# A minibinder interface on long-chain-fatty-acid--CoA ligase

The binder covered a surface of long-chain-fatty-acid--CoA ligase where an exposed strand edge and an aromatic patch adjoin a more polar, largely acidic region. All structures and outcomes described here reflect a computational model's view of that interface, not laboratory measurement.

Target sequence: KASEKKILRDVFKKGDAYFNSGDILVRDIYGYFFFRDRTGDTFRWRGENVSTSEVEAVISNIVGLHDCVVYGVEIPHVEGRAGMAAIVDPQREISLENLSNGVRGCLPAYARPVFVRLMNELSMTGTFKMKKLGLQTDGFDLEKVQDPIYFLHPDGVYRLFTKDDYDKIQSGNARL

Starting binder, 63 residues: SRIERRILRMLRRNGFIEPGSRYRFDPRTETVHFRFGDASFTAPLVGDLLAVGPDPNPSFLDQ

Co-folded model of the target and the binder:
């Protein structure tokens, strides 16, 4: 019963059903459907506010229809949250070089994701909020995340995130 | 364009398109035409809302 608000039936043709993970407004006299752009979060990094939706838009322009989610992750010994992007890329076809170049050209330094996770899929059956919370909770923890994670280096290039990189962050010895 | 990417992101997040879906952006009307099920639909932005309705010119998607 509670899930009935998320299932729309006979929307575009008789007999169809549509599950929506966002806000929906129905304009009943003409049958048009209106959808809100999901409100992005903000997080603070290096004393600046970062809009997740603005970073997602830049990444989407670089990687096309590969779905992406941007969020802030807590770093031990560091105030604020570092940006992280999870990108659906099951075939591993995105160019990390193009991503590095595009992020550097289109975003100020404080807004550039420090971490990039490449995923095989983002589940289609749960709510987007629940999936984003799971991503935030797992963060960059190499014991929880089996997907490859890339780490933005001072030269502006994403490279594979290693256990050594992780250990330096956890001990407060990484330069972020 | 930024408008096209915003529309595509909203379409994707609402389950209308996925990688490999058929769509085409019309820059004159700032509208994405896309296939969903057996029919074509259009999606312009109206303010911050995505408006989805039947495609009045379905052949545009086939060009």
């Amino acid at each position: 019963k509670a899930s009935e608000k998320k299932i729309l039936r006979d929307v575009f043709k008789k007999g169809d059903a549509y599950f929506n993970s966002g806000d929906i407004l129905v304009r009943d006299i003409y049958g048009y459907f209106f959808f809100r752009d999901r409100t992005g979060d903000t997080f603070r990094w290096r004393g600046e506010n970062v809009s997740t939706s603005e970073v997602e838009a830049v990444i989407s322009n670089i990687v096309g229809l590969h779905d992406c989610v941007v969020y802030g992750v807590e770093i031990p010994h560091v105030e604020g949250r570092a940006g992280m992007a999870a990108i659906v890329d099951p075939q591993r076809e995105i160019s990390l070089e193009n991503l590095s170049n595009g992020v550097r050209g289109c975003l100020p330094a404080y807004a550039r994701p420090v971490f990039v996770r490449l995923m095989n899929e983002l589940s289609m059956t749960g709510t987007f909020k629940m999936k984003k919370l799971g991503l935030q909770t797992d963060g960059f923890d190499l014991e929880k995340v089996q997907d490859p994670i890339y780490f933005l280096h001072p030269d502006g290039v994403y490279r594979l995130f290693t256990k050594d990189d992780y250990d330096k962050i956890q001990s407060g010895n990484a330069r972020l | 364009s930024r408008i096209e990417r915003r529309i595509l992101r909203m379409l994707r997040r609402n389950g209308f398109i996925e990688p490999g879906s058929r769509y085409r952006f019309d820059p004159r009307t700032e509208t994405v035409h896309f296939r969903f099920g057996d029919a074509s639909f259009t999606a312009p932005l109206v303010g911050d809302l995505l408006a989805v309705g039947p495609d009045p010119n379905p052949s545009f998607l086939d060009q």

Residues belong to the binder unless assigned to the target. Initially, helix 1 presented arginines to target D37, E56 and D67, while strand 4 paired with the backbone of target F33 and F35. Each round mutated the best design so far, termed the template.

## Helix 1 and the adjoining loop

In round 1, the binder carrying R13->E/N14->R was predicted to roughly match the template, which was retained. R13 had formed a salt bridge with target E56 and a hydrogen bond to the backbone of target C68, and N14 had rested against target F35. The variant could not be placed reliably, so contacts do not explain why the charge reversal was tolerated.

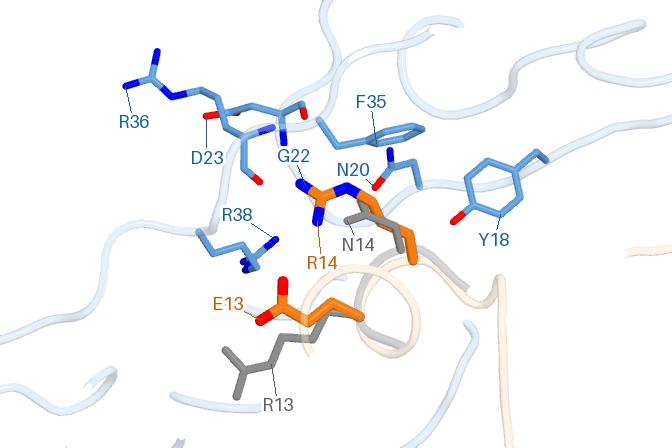
R13->E/N14->R overlaid on the template's pose near target D23, F35 and R36, with old side chains gray, new ones orange and target residues blue. Dashes in these pictures mark polar contacts in a single prediction; the text goes by what most predictions agree on, which may be fewer bonds.

The round 2 binder, bearing R13->H/F16->W, was expected to stick to the target less well than the template. F16 had nestled among target F12, Y18 and F35. The new pose was uncertain, but tryptophan may have crowded that site, and histidine lacks arginine's reach and dependable charge.

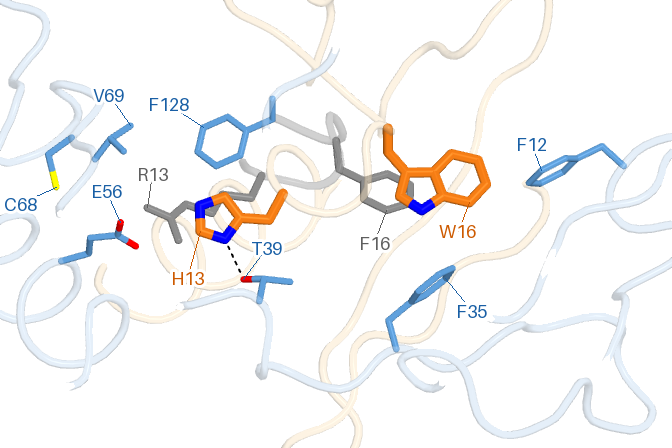
R13->H/F16->W with target F12, F35, E56 and F128.

In round 3, R5->L/E18->Q likely favored complex formation, and the variant became the template. R5 had hydrogen-bonded to target N61, which L5 only grazed. Q18 brushed target L65, whereas E18 had lacked a steady partner. The benefit may have been indirect, since R12 gained a hydrogen bond to the backbone of target L65 and R13 a salt bridge with target D37.

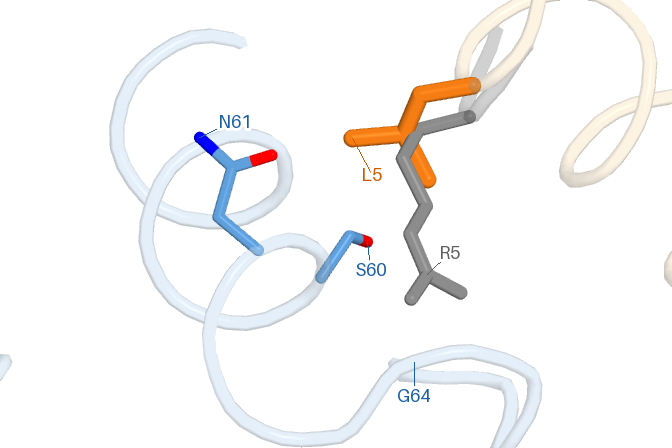
R5->L beside target S60, N61 and G64.

With F16->P/P54->F, the round 4 binder was predicted to fall far short of the template, and its placement was unresolved. Proline removed the ring lying against target F12, Y18 and F35 and may have distorted the loop. Phenylalanine also added bulk where P54 had skimmed target G31 and Y32.

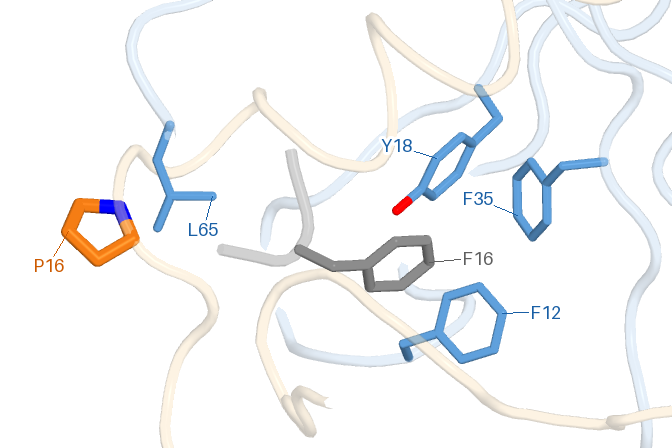
F16->P overlaid on the template's pose near target F12, Y18 and F35.

The binder bearing R6->F/R12->Y in round 5 was modelled as sticking far more weakly than the template. R6 had formed a salt bridge with target D37, and R12 had lain along target L65, H66 and D67. No reliable pose emerged, but neutral rings plausibly suited these acidic neighbors less than flexible cations did.

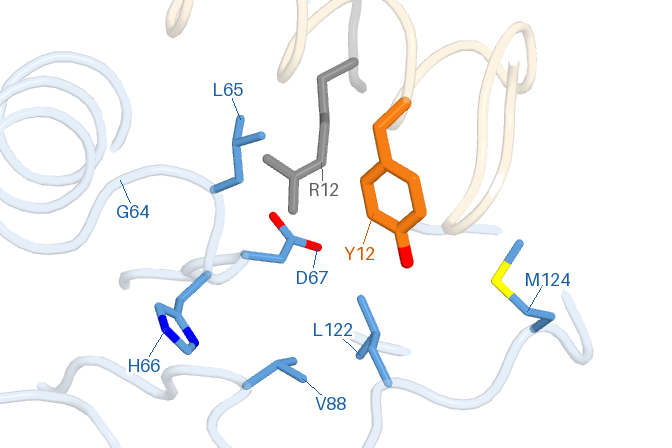
R12->Y near target L65, H66 and D67.

## The loop before strand 4 and the ends of helix 1

In round 6, V46->W/L49->V likely disfavored complex formation. V46 had sat against target F34, which the larger tryptophan scarcely reached. V49 kept leucine's contact with target F34 but lost that with target R36, suggesting that valine was too short to span both.

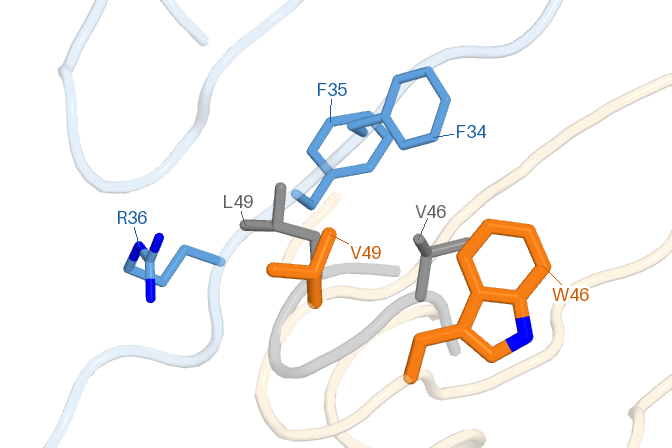
V46->W/L49->V with target F34, F35 and R36.

Carrying R2->E/N14->F, the round 7 binder was predicted to outperform the template by a wide margin and replaced it. R2 had made no steady contact, whereas E2 hydrogen-bonded to target N61. F14 retained asparagine's contact with target F35 and extended to target D23, presumably burying more surface. L5 also settled against target G64 and L65, and R13 hydrogen-bonded to target T39, although R6 and R13 lost their salt bridges to target D37. Neither mutation could be credited alone.

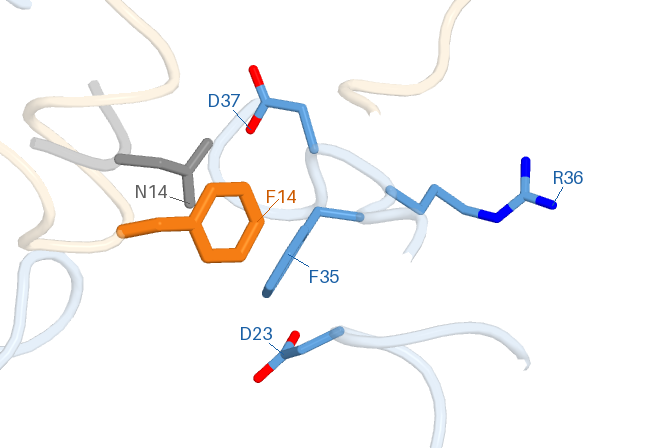
N14->F beside target D23, F35, R36 and D37.

In round 8, the binder bearing F16->P/D48->P was expected to adhere far less well than the new template and had no dependable pose. D48 had only brushed target F35, while F16 had engaged the aromatic patch. Loss of that ring was again a plausible cause, though either proline could have strained its loop.

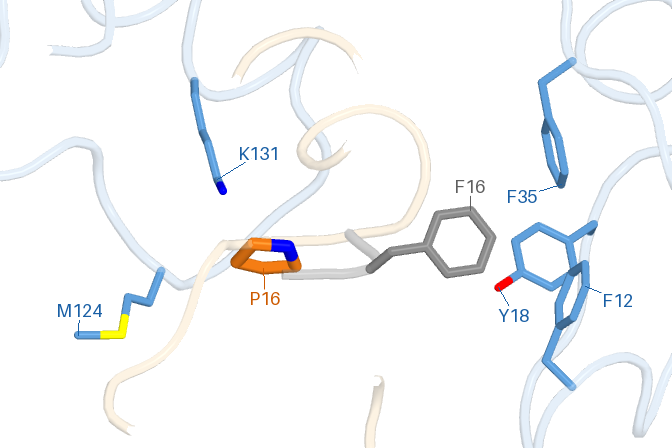
F16->P superimposed on the template's pose beside target F12, Y18 and F35.

R13->I/L49->Q, in round 9, likely disfavored complex formation strongly. Isoleucine could not reproduce the polar bonds from R13 to target T39, E56 and C68, and glutamine put an amide where L49 had met target L25, F34 and R36. Either change might have mattered, but the new contacts could not be established.

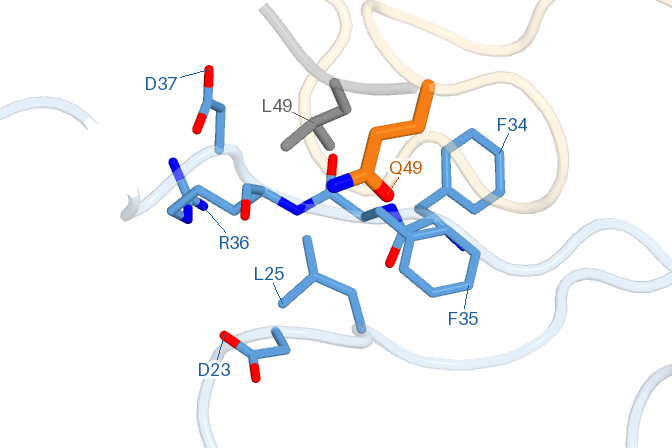
L49->Q overlaid on the template's pose near target L25, F34 and R36.

The round 10 binder, carrying E2->R/Q18->E, was predicted to underperform the template severely. Both mutations restored starting residues. R2 lost the hydrogen bond to target N61, and E18 lost the contact that Q18 had by then made with target M124. R6 regained its salt bridge with target D37, apparently without compensating.

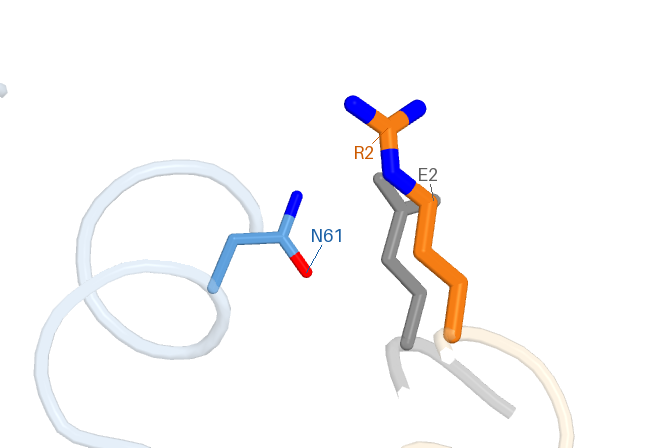
E2->R beside target N61.

With F14->D/P54->Q in round 11, the binder was modelled as holding the target far less well than the template did. F14 had covered target D23 and F35, and P54 had touched target G31. Although the pose was uncertain, aspartate probably sacrificed aromatic packing while bringing a like charge near target D23.

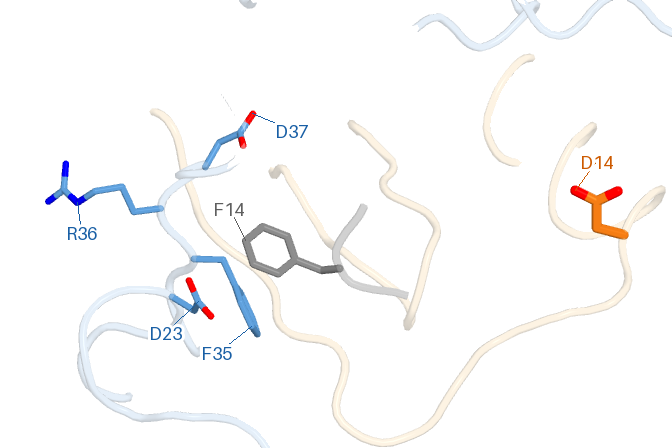
F14->D overlaid on the template's pose near target D23, F35 and D37.

In round 12, E2->R/L49->M likely hindered complex formation greatly. Arginine again failed to keep the hydrogen bond to target N61. Methionine preserved contact with target F34 and R36 but exchanged target L25 for target F35. The recurrence of E2->R in a large loss implicated it without clearing methionine.

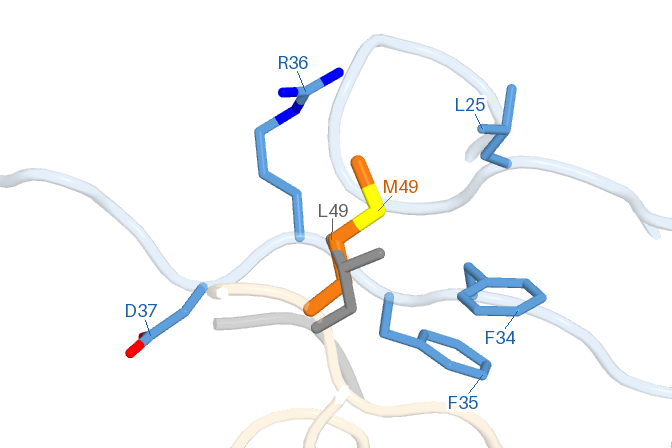
L49->M among target L25, F34, F35 and R36.

The binder carrying R12->K/L49->T in round 13 was predicted to bind far more weakly than the template and could not be positioned with confidence. R12 had bonded to both target D67 and the backbone of target L65, an arrangement lysine may struggle to copy despite its charge. Threonine also offered less nonpolar reach than leucine toward target L25 and F34.

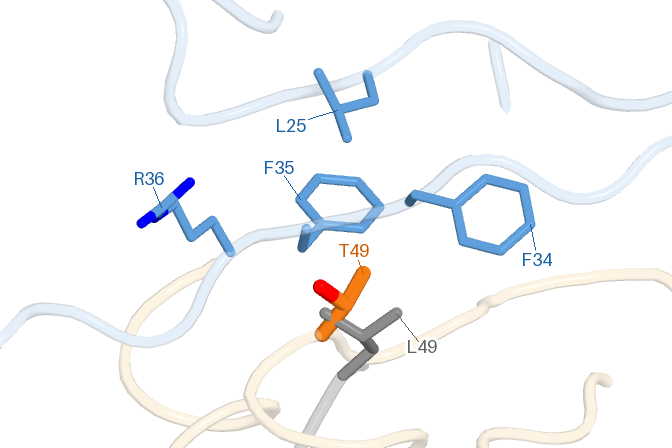
L49->T with target L25, F34 and R36.

## The strand pairing and the aromatic patch

In round 14, the binder bearing E2->Q/L50->F was expected to stick less well than the template. Q2 still touched target N61 but lost the hydrogen bond. F50 kept the backbone pairing with target F35 and added packing against it, which was apparently not enough to yield a net benefit.

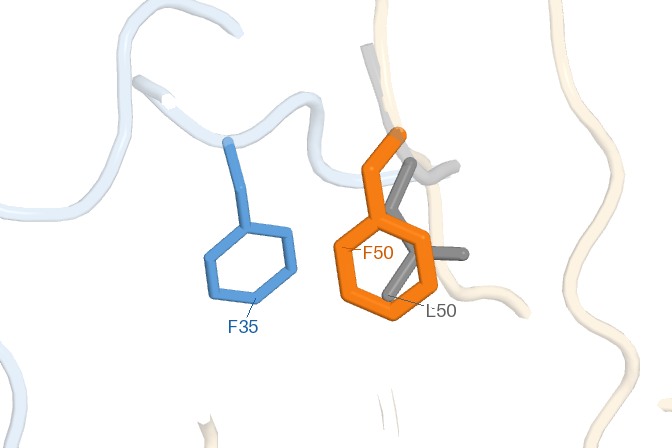
L50->F beside target F35.

F36->I/A51->S, in round 15, likely disfavored complex formation by a wide margin. F36 had lain against target F12 and K13, whereas I36 found no steady partner. S51 kept alanine's contact with target F34 but lost target Y32. Both changes thinned the cover over target aromatic rings, which may explain the decline.

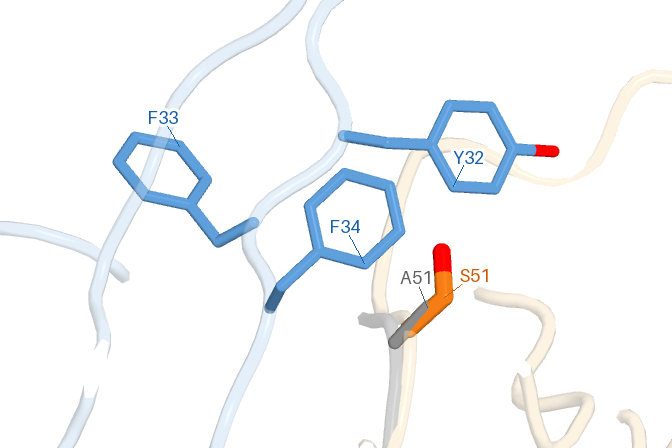
A51->S near target Y32, F33 and F34.

Carrying L50->F/V52->F, the round 16 binder trailed far behind the template in predicted binding and had no reliable pose. L50 and V52 had supplied the backbone pairing, with the valine side chain tucked against target F12 and F35. Because F50 had preserved its pairing in round 14, crowding by F52 seemed the likelier cause.

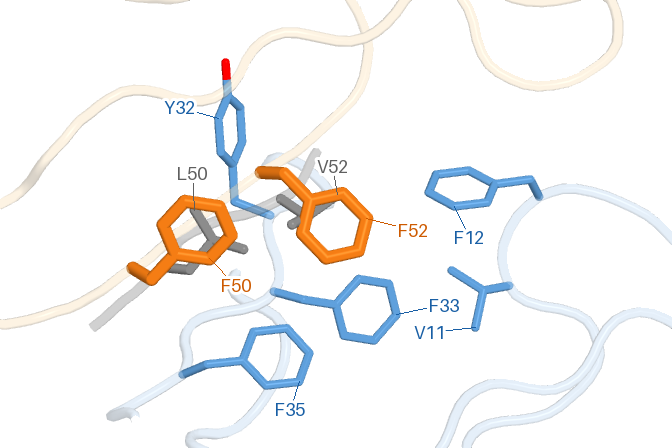
L50->F/V52->F with target F12, Y32, F33 and F35.

In round 17, the binder bearing F16->L/A51->S was expected to adhere far less well than the template. Leucine still met target F12 and F35 but no longer reached target Y18, and serine again lost target Y32. Contacts from T42, V46 and L49 to target Y32, F34 and L25, respectively, also disappeared, suggesting a wider loosening.

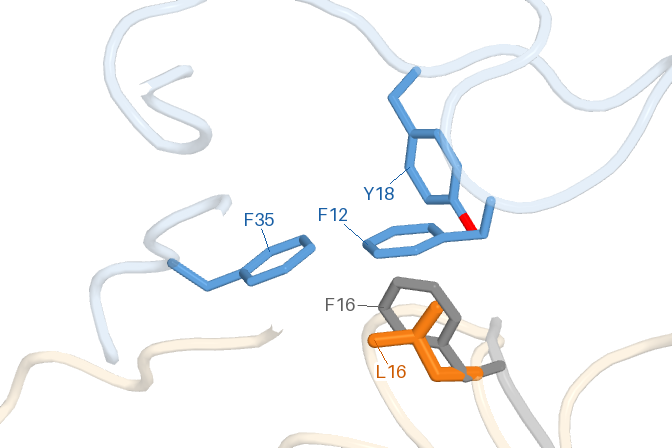
F16->L among target F12, Y18 and F35.

## The interface as a whole

The best design arose in round 7 and carried R2->E/R5->L/N14->F/E18->Q. It was predicted to bind far better than the starting binder, with a confidently modelled interface.

Final sequence: SEIELRILRMLRRFGFIQPGSRYRFDPRTETVHFRFGDASFTAPLVGDLLAVGPDPNPSFLDQ

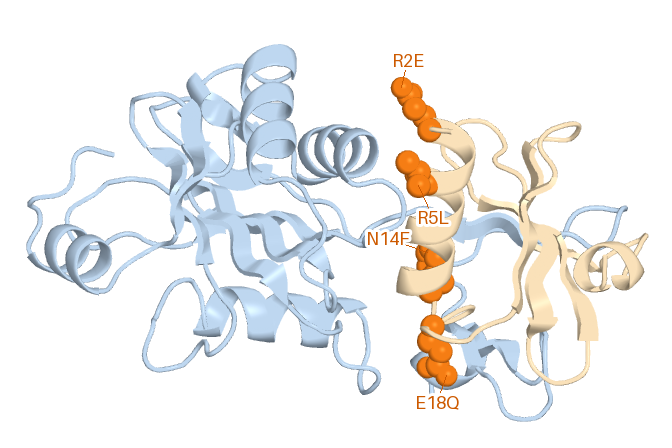
The final complex, with the target pale blue, the binder pale orange and side chains that differ from the start as orange spheres.

Because mutations came in pairs, preferences at single positions remained inferences. Over the patch formed by target F12, Y18 and F35, the predictions favored phenylalanines at binder positions 14, 16 and 36. Along the target's strand they favored compact, nonpolar A51 and V52, intact backbone pairing through positions 50 and 52, and V46 and L49 against target F34.

On helix 1, the preferred arrangement had E2 hydrogen-bonding to target N61, L5 against target L65, and R12 and R13 reaching target D67 and E56, although R13 was replaceable in one variant that gained an adjacent arginine. Salt bridges to target D37 appeared dispensable. The predictions argued against arginine at position 2, aspartate at 14, proline at 16, shorter or more polar residues at 49, serine at 51, and bulky rings at 46 or 52.